The target was a DUF952 domain-containing protein from Sordariomycetes.

Target sequence: MSAPNTPPKYLYKILDVEPPVPLPDELPLSELDANDGFIHLSVAEQIPSTGGLFFDAHKTLWVLKLNFESLGTVKWEGSDDDGRAFPHLYGGFGAKEVVGVKIVERAGGEGWRGIFERDEWLE

Starting nanobody, numbered sequentially along its chain: QVQLVETGGGLVQPGGSLRLSCTASGFTFSDAFMRWVRQAPGKGLEWLSGINDDSTWKTYADSVKGRFTISRDNAKNTLYLQMNSLQPDDTAVYFCAATKHDFDLGPYGGGYTDYWGQGTQVTVSS

Predicted structure:
Amino acid sequence: MSAPNTPPKYLYKILDVEPPVPLPDELPLSELDANDGFIHLSVAEQIPSTGGLFFDAHKTLWVLKLNFESLGTVKWEGSDDDGRAFPHLYGGFGAKEVVGVKIVERAGGEGWRGIFERDEWLE
Amino acid sequence: QVQLVETGGGLVQPGGSLRLSCTASGFTFSDAFMRWVRQAPGKGLEWLSGINDDSTWKTYADSVKGRFTISRDNAKNTLYLQMNSLQPDDTAVYFCAATKHDFDLGPYGGGYTDYWGQGTQVTVSS
């Protein structure tokens, strides 16, 4: 398990429901995040697998881009299939931390992994 | 062996207050994410509040925000829930729960373990 050698500029959150418009100062926690005691985030390289593994039932996703430097405590924990740790945010986030929101829709039959692997908005 | 024991429940009139305690043993309390959850008669479990290991992050469900306050005393291995402005629909069995993660056991946070208390009854009635 390894944290990145250089902190990323951005972290990402995939939502399966539209976030509030306008974004509040602190977004409500998902049930998963509330139960786990941290917010599950991803680096850009983790989004294709996260989308493909956990969001296959969804035709529309919202991806939030967060400014890493504005976040509270991020711990690098666990390991994806490529040996990267996941960024876990021990704190809330909202309008001040979110620098972009992208709506991604797919045609039937397309996998989220391939869609996100080609997405240059993920940096 | 792990134990979580809730105390402080009872009968209270509407508008009243109660303070619940949850005393832990058999694991390192100071490392755990702690939660309060309730179950009203005939209903499913409702998450209420969570608190991280050093109390720097506290979360609340909208249904209790502003009325309930979660806290912990790691020196006493005790979790608390201060409940104010209680109403009849707060009547439920209240459980504390502890979540420990083992990030070495696999992807996406690997293994985790939940521990649950037996619950304490809170009844809000005239």

All structures and outcomes here came from computational prediction, and none was measured in an experiment.

In trial 1, predicted binding after W57D was greatly reduced. Trp57, in the binder's CDR2, had rested against target residues Leu29, Gly37, Phe38, Ile39, Tyr90 and Gly91. With aspartate there, the complex could not be modelled reliably, probably because a small, charged side chain cannot cover this largely nonpolar patch.

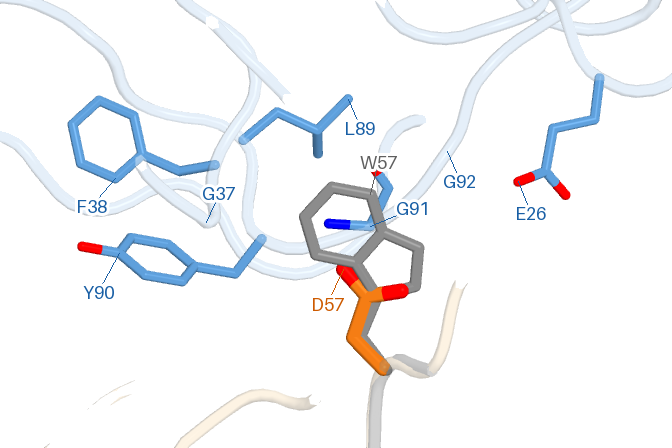
W57D overlaid on the earlier pose near target Phe38 and Tyr90, with the old side chain gray, the new one orange and target residues blue. Each close-up shows one of several predicted models, with close polar atoms joined by dashes; the description keeps to bonds found in a majority of the models.

In trial 2, F103I with Y108K severely weakened predicted binding. In CDR3, Phe103 had contacted target Phe38, Glu77, Gly78 and His88, while Tyr108 had lain against target Leu53, Phe54 and Phe86. Without these aromatic rings no dependable binding mode emerged, although the loss could not be assigned to either substitution.

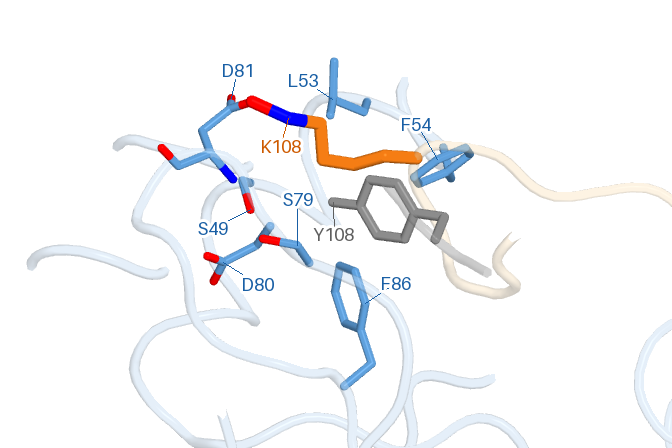
Y108K near target Leu53, Phe54 and Phe86.

With F103V, in trial 3, the binder was predicted to hold the target far more loosely. Changing this position alone was enough to leave its placement uncertain. Valine is hydrophobic, but presumably too short to span target Phe38 and His88 as the ring had.

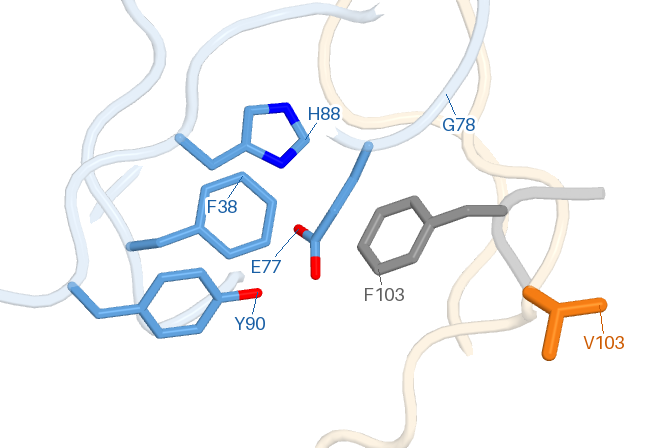
F103V beside target Phe38, Glu77 and His88.

The outcome of D104P, in trial 4, was a large loss of predicted binding. Binder Asp104 had only grazed target Met1, so its contacts did not explain why no convincing complex formed. Proline restricts the backbone and may have distorted CDR3 next to Phe103.

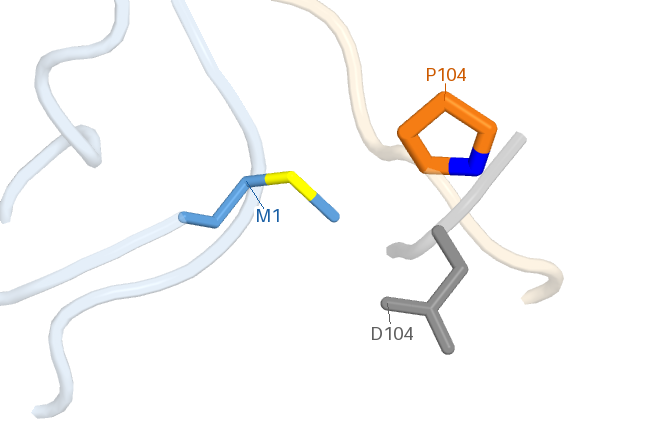
D104P with target Met1.

Computed binding after W57V, in trial 5, fell sharply, and the binder could not be placed with confidence. Since nonpolar valine failed as aspartate had, the target surface around Phe38 and Tyr90 seemed to need the breadth of tryptophan as well as its hydrophobicity.

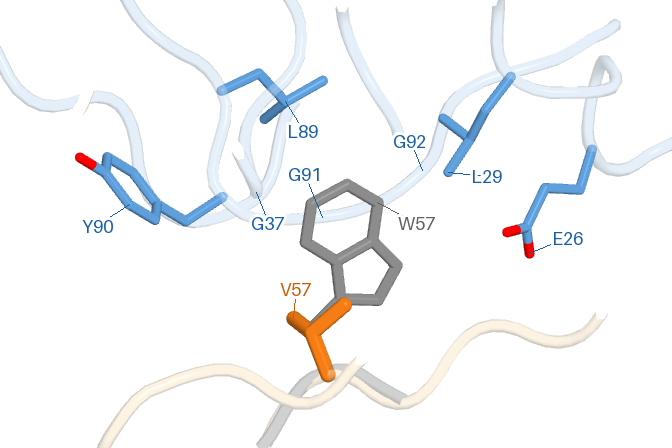
W57V overlaid on the earlier pose, near target Leu29, Gly37 and Tyr90.

In trial 6, F103K greatly weakened predicted binding and gave no trustworthy arrangement of the chains. Lysine might in principle have paired with target Glu77, but a flexible, charged chain was apparently no replacement for a flat ring against target Phe38 and His88.

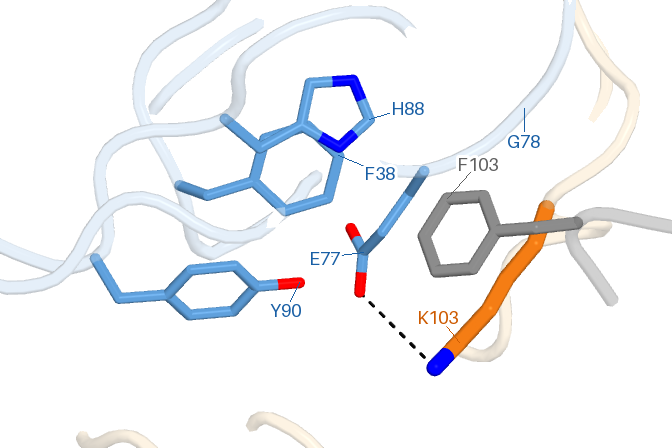
F103K near target Phe38, Glu77 and His88.

Carrying F103Y, the binder in trial 7 was expected to bind much more weakly. Tyrosine added only a hydroxyl, yet no reliable complex resulted. The site by target Phe38 and His88 may have lacked either room or a hydrogen-bond partner for that group.

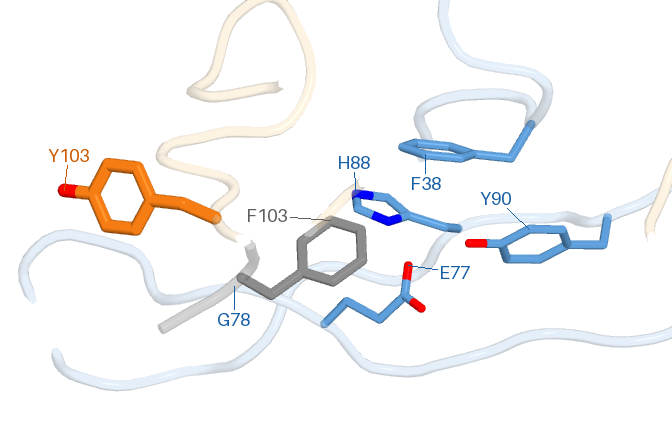
F103Y among target Phe38, His88 and Tyr90.

The result of T59L, in trial 8, was a steep drop in modelled binding. Thr59 in CDR2 had touched target Leu29, and leucine left the binding mode unresolved. Although it offered a nonpolar partner, its extra bulk may have fitted poorly beside binder Trp57. The starting design remained the current lead.

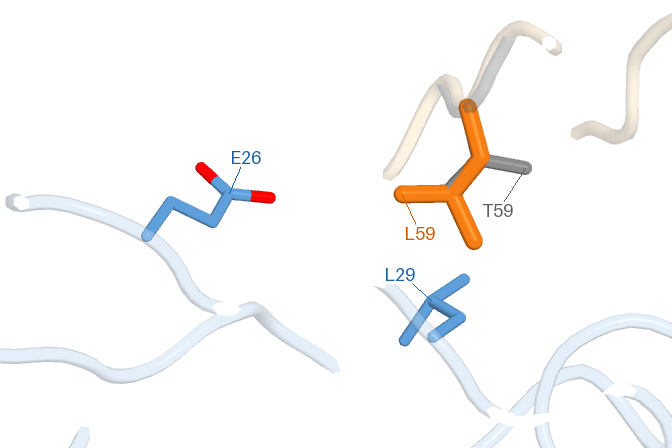
T59L overlaid on the earlier pose, with target Glu26 and Leu29.

In trial 9, predicted binding after K58I improved. Neither lysine nor isoleucine at this CDR2 position kept contact with the target. Elsewhere, binder Phe33 gained contact with target Asn35, and binder Tyr108 formed a backbone-to-backbone hydrogen bond with target Ser79. The benefit was presumably indirect, perhaps because β-branched isoleucine steadied the segment bearing Trp57. This variant became the current lead.

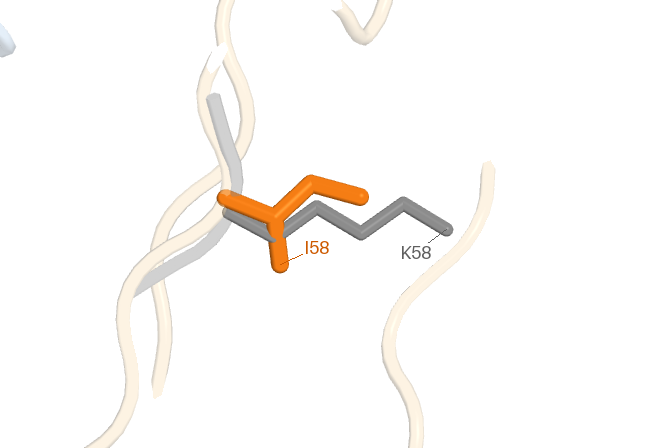
K58I, with no target residue near enough to draw.

In trial 10, K100E left predicted binding essentially unchanged. Neither side chain at this CDR3 position engaged the target consistently, which may explain why charge reversal was tolerated. The hydrogen bond from binder Tyr108 to target Ser79 disappeared at little apparent cost. The substitution was not kept.

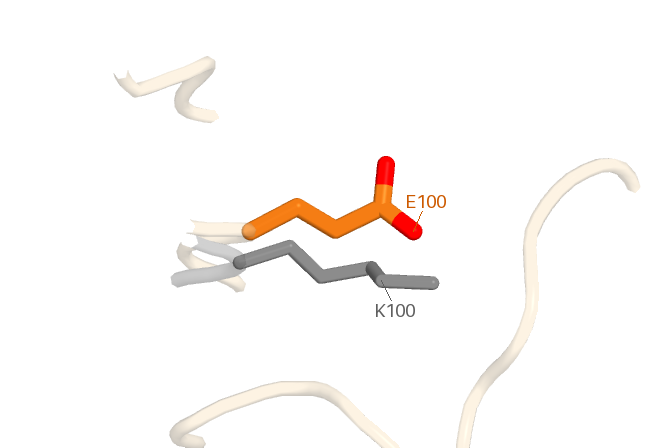
K100E, with no target residue within drawing range.

With T56S and Y112R, in trial 11, the binder was predicted to bind far more tightly. Position 56 in CDR2 made no lasting target contact before or after. Tyr112 in CDR3 had made none either, but Arg112 lay against target Asn35, hydrogen-bonded to its backbone and formed a salt bridge with target Asp36. These interactions made arginine the likelier source of the gain, although it was never tested alone. Both substitutions joined K58I in the current lead.

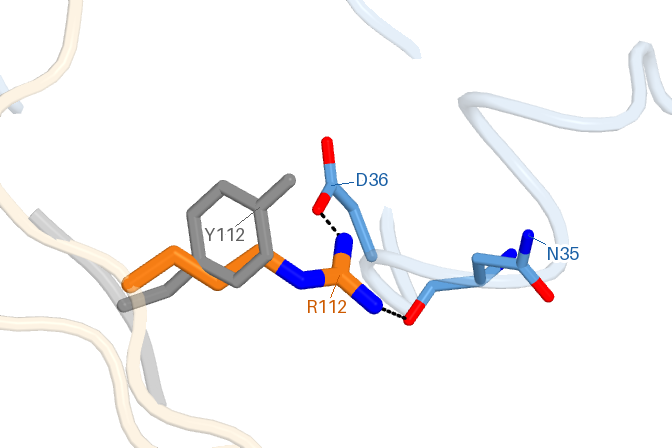
Y112R with target Asn35 and Asp36.

The outcome of W57Y with T59W, in trial 12, was a large loss of computed binding. Binder Tyr57 retained target Gly37, Tyr90 and Gly91 but gave up Leu29, Phe38 and Ile39. Binder Trp59 reached target Leu29 and Ala34, while binder Phe33 and Trp47 lost target Asn35 and Ala34, respectively. A smaller ring at 57 and crowding at 59 could both have contributed, and neither was kept.

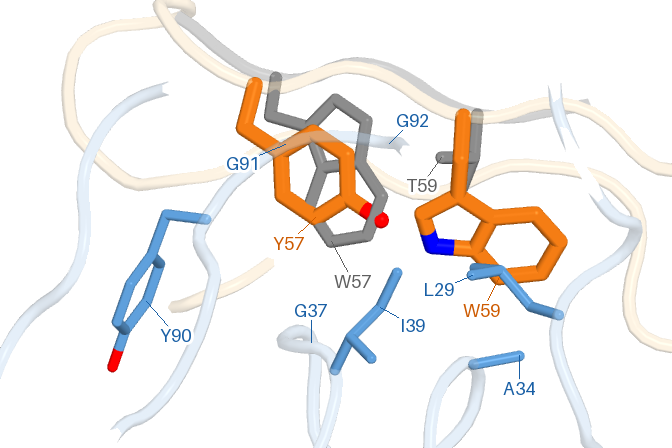
W57Y and T59W near target Leu29, Ala34, Gly37 and Tyr90.

In trial 13, predicted binding after P107G was about the same. Pro107 in CDR3 had only brushed target Ser79, Asp80 and Asp81, and glycine made similarly faint contact with target Gly78, Ser79 and Phe86. The rigid ring seemed dispensable, but the current lead retained it.

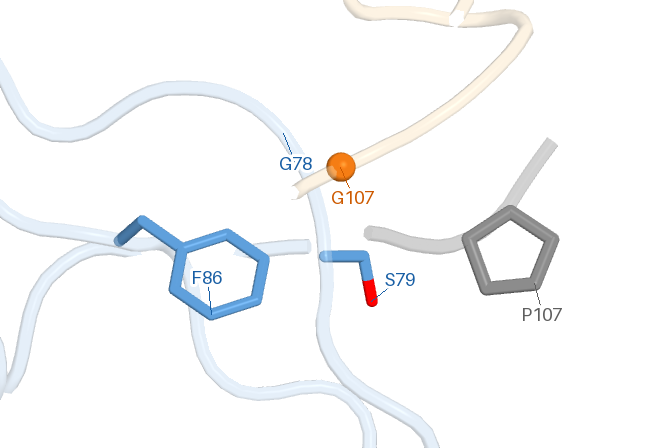
P107G near target Gly78, Ser79 and Phe86, with the old binder overlaid on the new pose.

In trial 14, H101F with F103L greatly weakened modelled binding. Binder Phe101 still met target Asp36 and Phe38 but could not reproduce histidine's hydrogen bond to the Asp36 backbone. Binder Leu103 kept target Glu77 while losing Phe38, Gly78 and His88. Earlier variants suggested that replacing Phe103 could account for the decline, leaving the cost of H101F unknown. The pair was discarded.

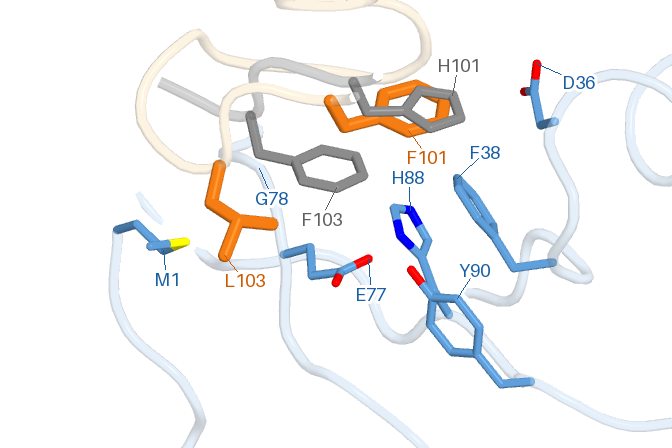
H101F and F103L near target Asp36, Phe38, Glu77 and His88.

With G109Q, in trial 15, the binder was expected to bind much like the current lead. Gly109 in CDR3 had skimmed target Gly78, Ser79 and Phe86, and glutamine only grazed target Phe54. There was apparently room for a side chain but little for it to grip, and glycine stayed.

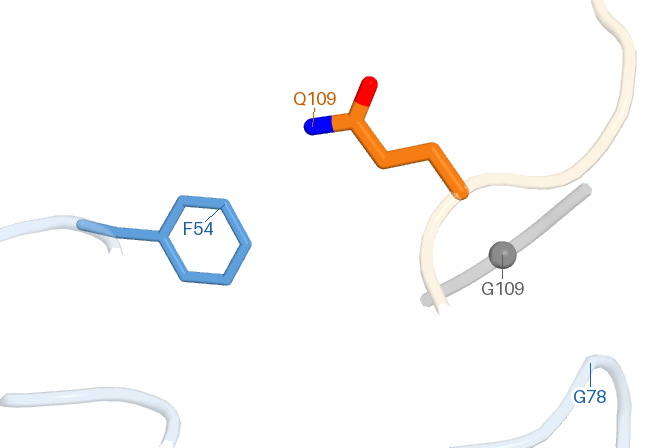
G109Q with target Phe54 and Gly78.

The result of R35Y with G106E, in trial 16, was a major loss of predicted binding. In CDR1, Arg35 had hydrogen-bonded to target Asn35, whereas Tyr35 bonded to the backbone of target Asn35 and Asp36. In CDR3, Gly106 had lightly touched target Ser79, but Glu106 brought a negative charge near target Asp36. Binder Phe33 also exchanged target Asn35 and Asp36 for Tyr90. Repulsion was a plausible cause, though inseparable from the change at 35. Neither substitution was retained.

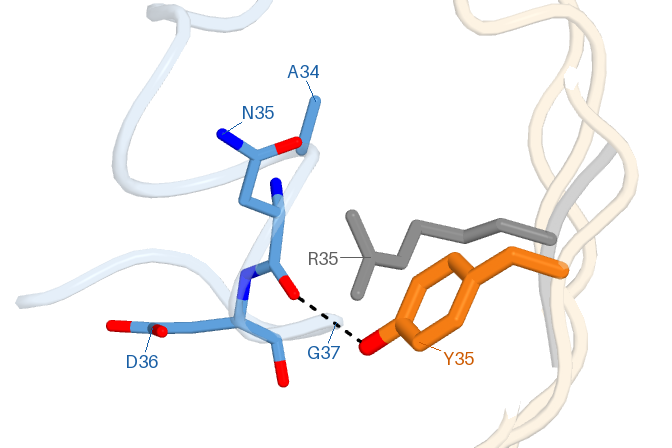
R35Y beside target Ala34, Asn35, Asp36 and Gly37.

In trial 17, predicted binding after F33Y improved. The CDR1 ring preserved its contacts with target Asn35, Asp36 and Gly37, and now also touched target Ala34 and hydrogen-bonded to its backbone. Binder framework residue Trp47 gained contact with target Leu29. Here the added hydroxyl appeared to find a partner without sacrificing packing, and it was kept.

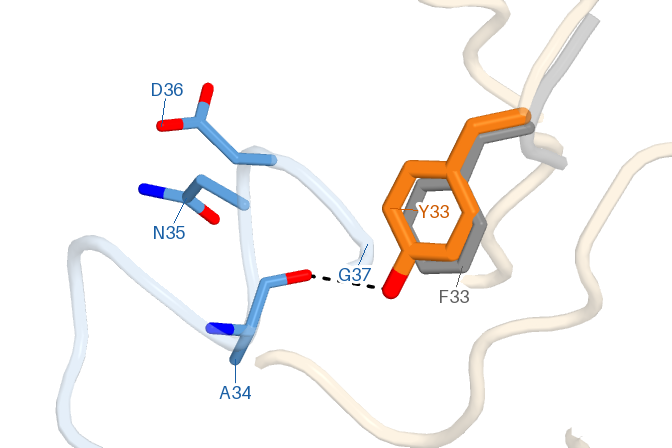
F33Y beside target Ala34, Asn35, Asp36 and Gly37.

The best design of the series carried F33Y, T56S, K58I and Y112R. It ranked far above the start in predicted binding, and its interface was modelled with confidence.

Final sequence: QVQLVETGGGLVQPGGSLRLSCTASGFTFSDAYMRWVRQAPGKGLEWLSGINDDSSWITYADSVKGRFTISRDNAKNTLYLQMNSLQPDDTAVYFCAATKHDFDLGPYGGGRTDYWGQGTQVTVSS

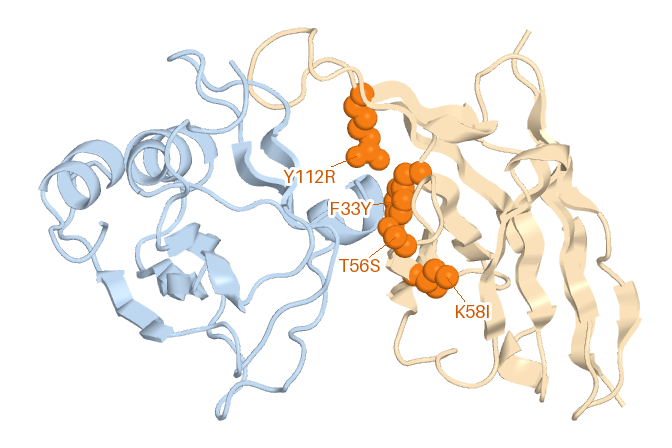
The final complex, with the target pale blue, the binder pale orange and side chains that differ from the start as orange spheres.

For this target, the predictions favored aromatic side chains of particular shapes. Binder position 57 called for tryptophan across the target patch around Leu29, Phe38, Ile39 and Tyr90, and position 103 for phenylalanine against target Phe38 and His88. Binder Tyr108 covered target Leu53, Phe54 and Phe86, and binder Trp47 met target Leu29 and Ala34, although their individual contributions were not tested.

The predictions also favored polar partners for the target stretch from Ala34 to Asp36. Binder Tyr33, Arg35 and His101 supplied hydrogen bonds, while Arg112, introduced together with Ser56, added both a hydrogen bond and a complementary charge. Near binder Trp57, isoleucine was preferred at 58 and compact threonine at 59. The changes to avoid were smaller side chains at 57, bulkier ones at 59, even conservative replacements of Phe103, proline at 104 and, less certainly, negative charge near target Asp36.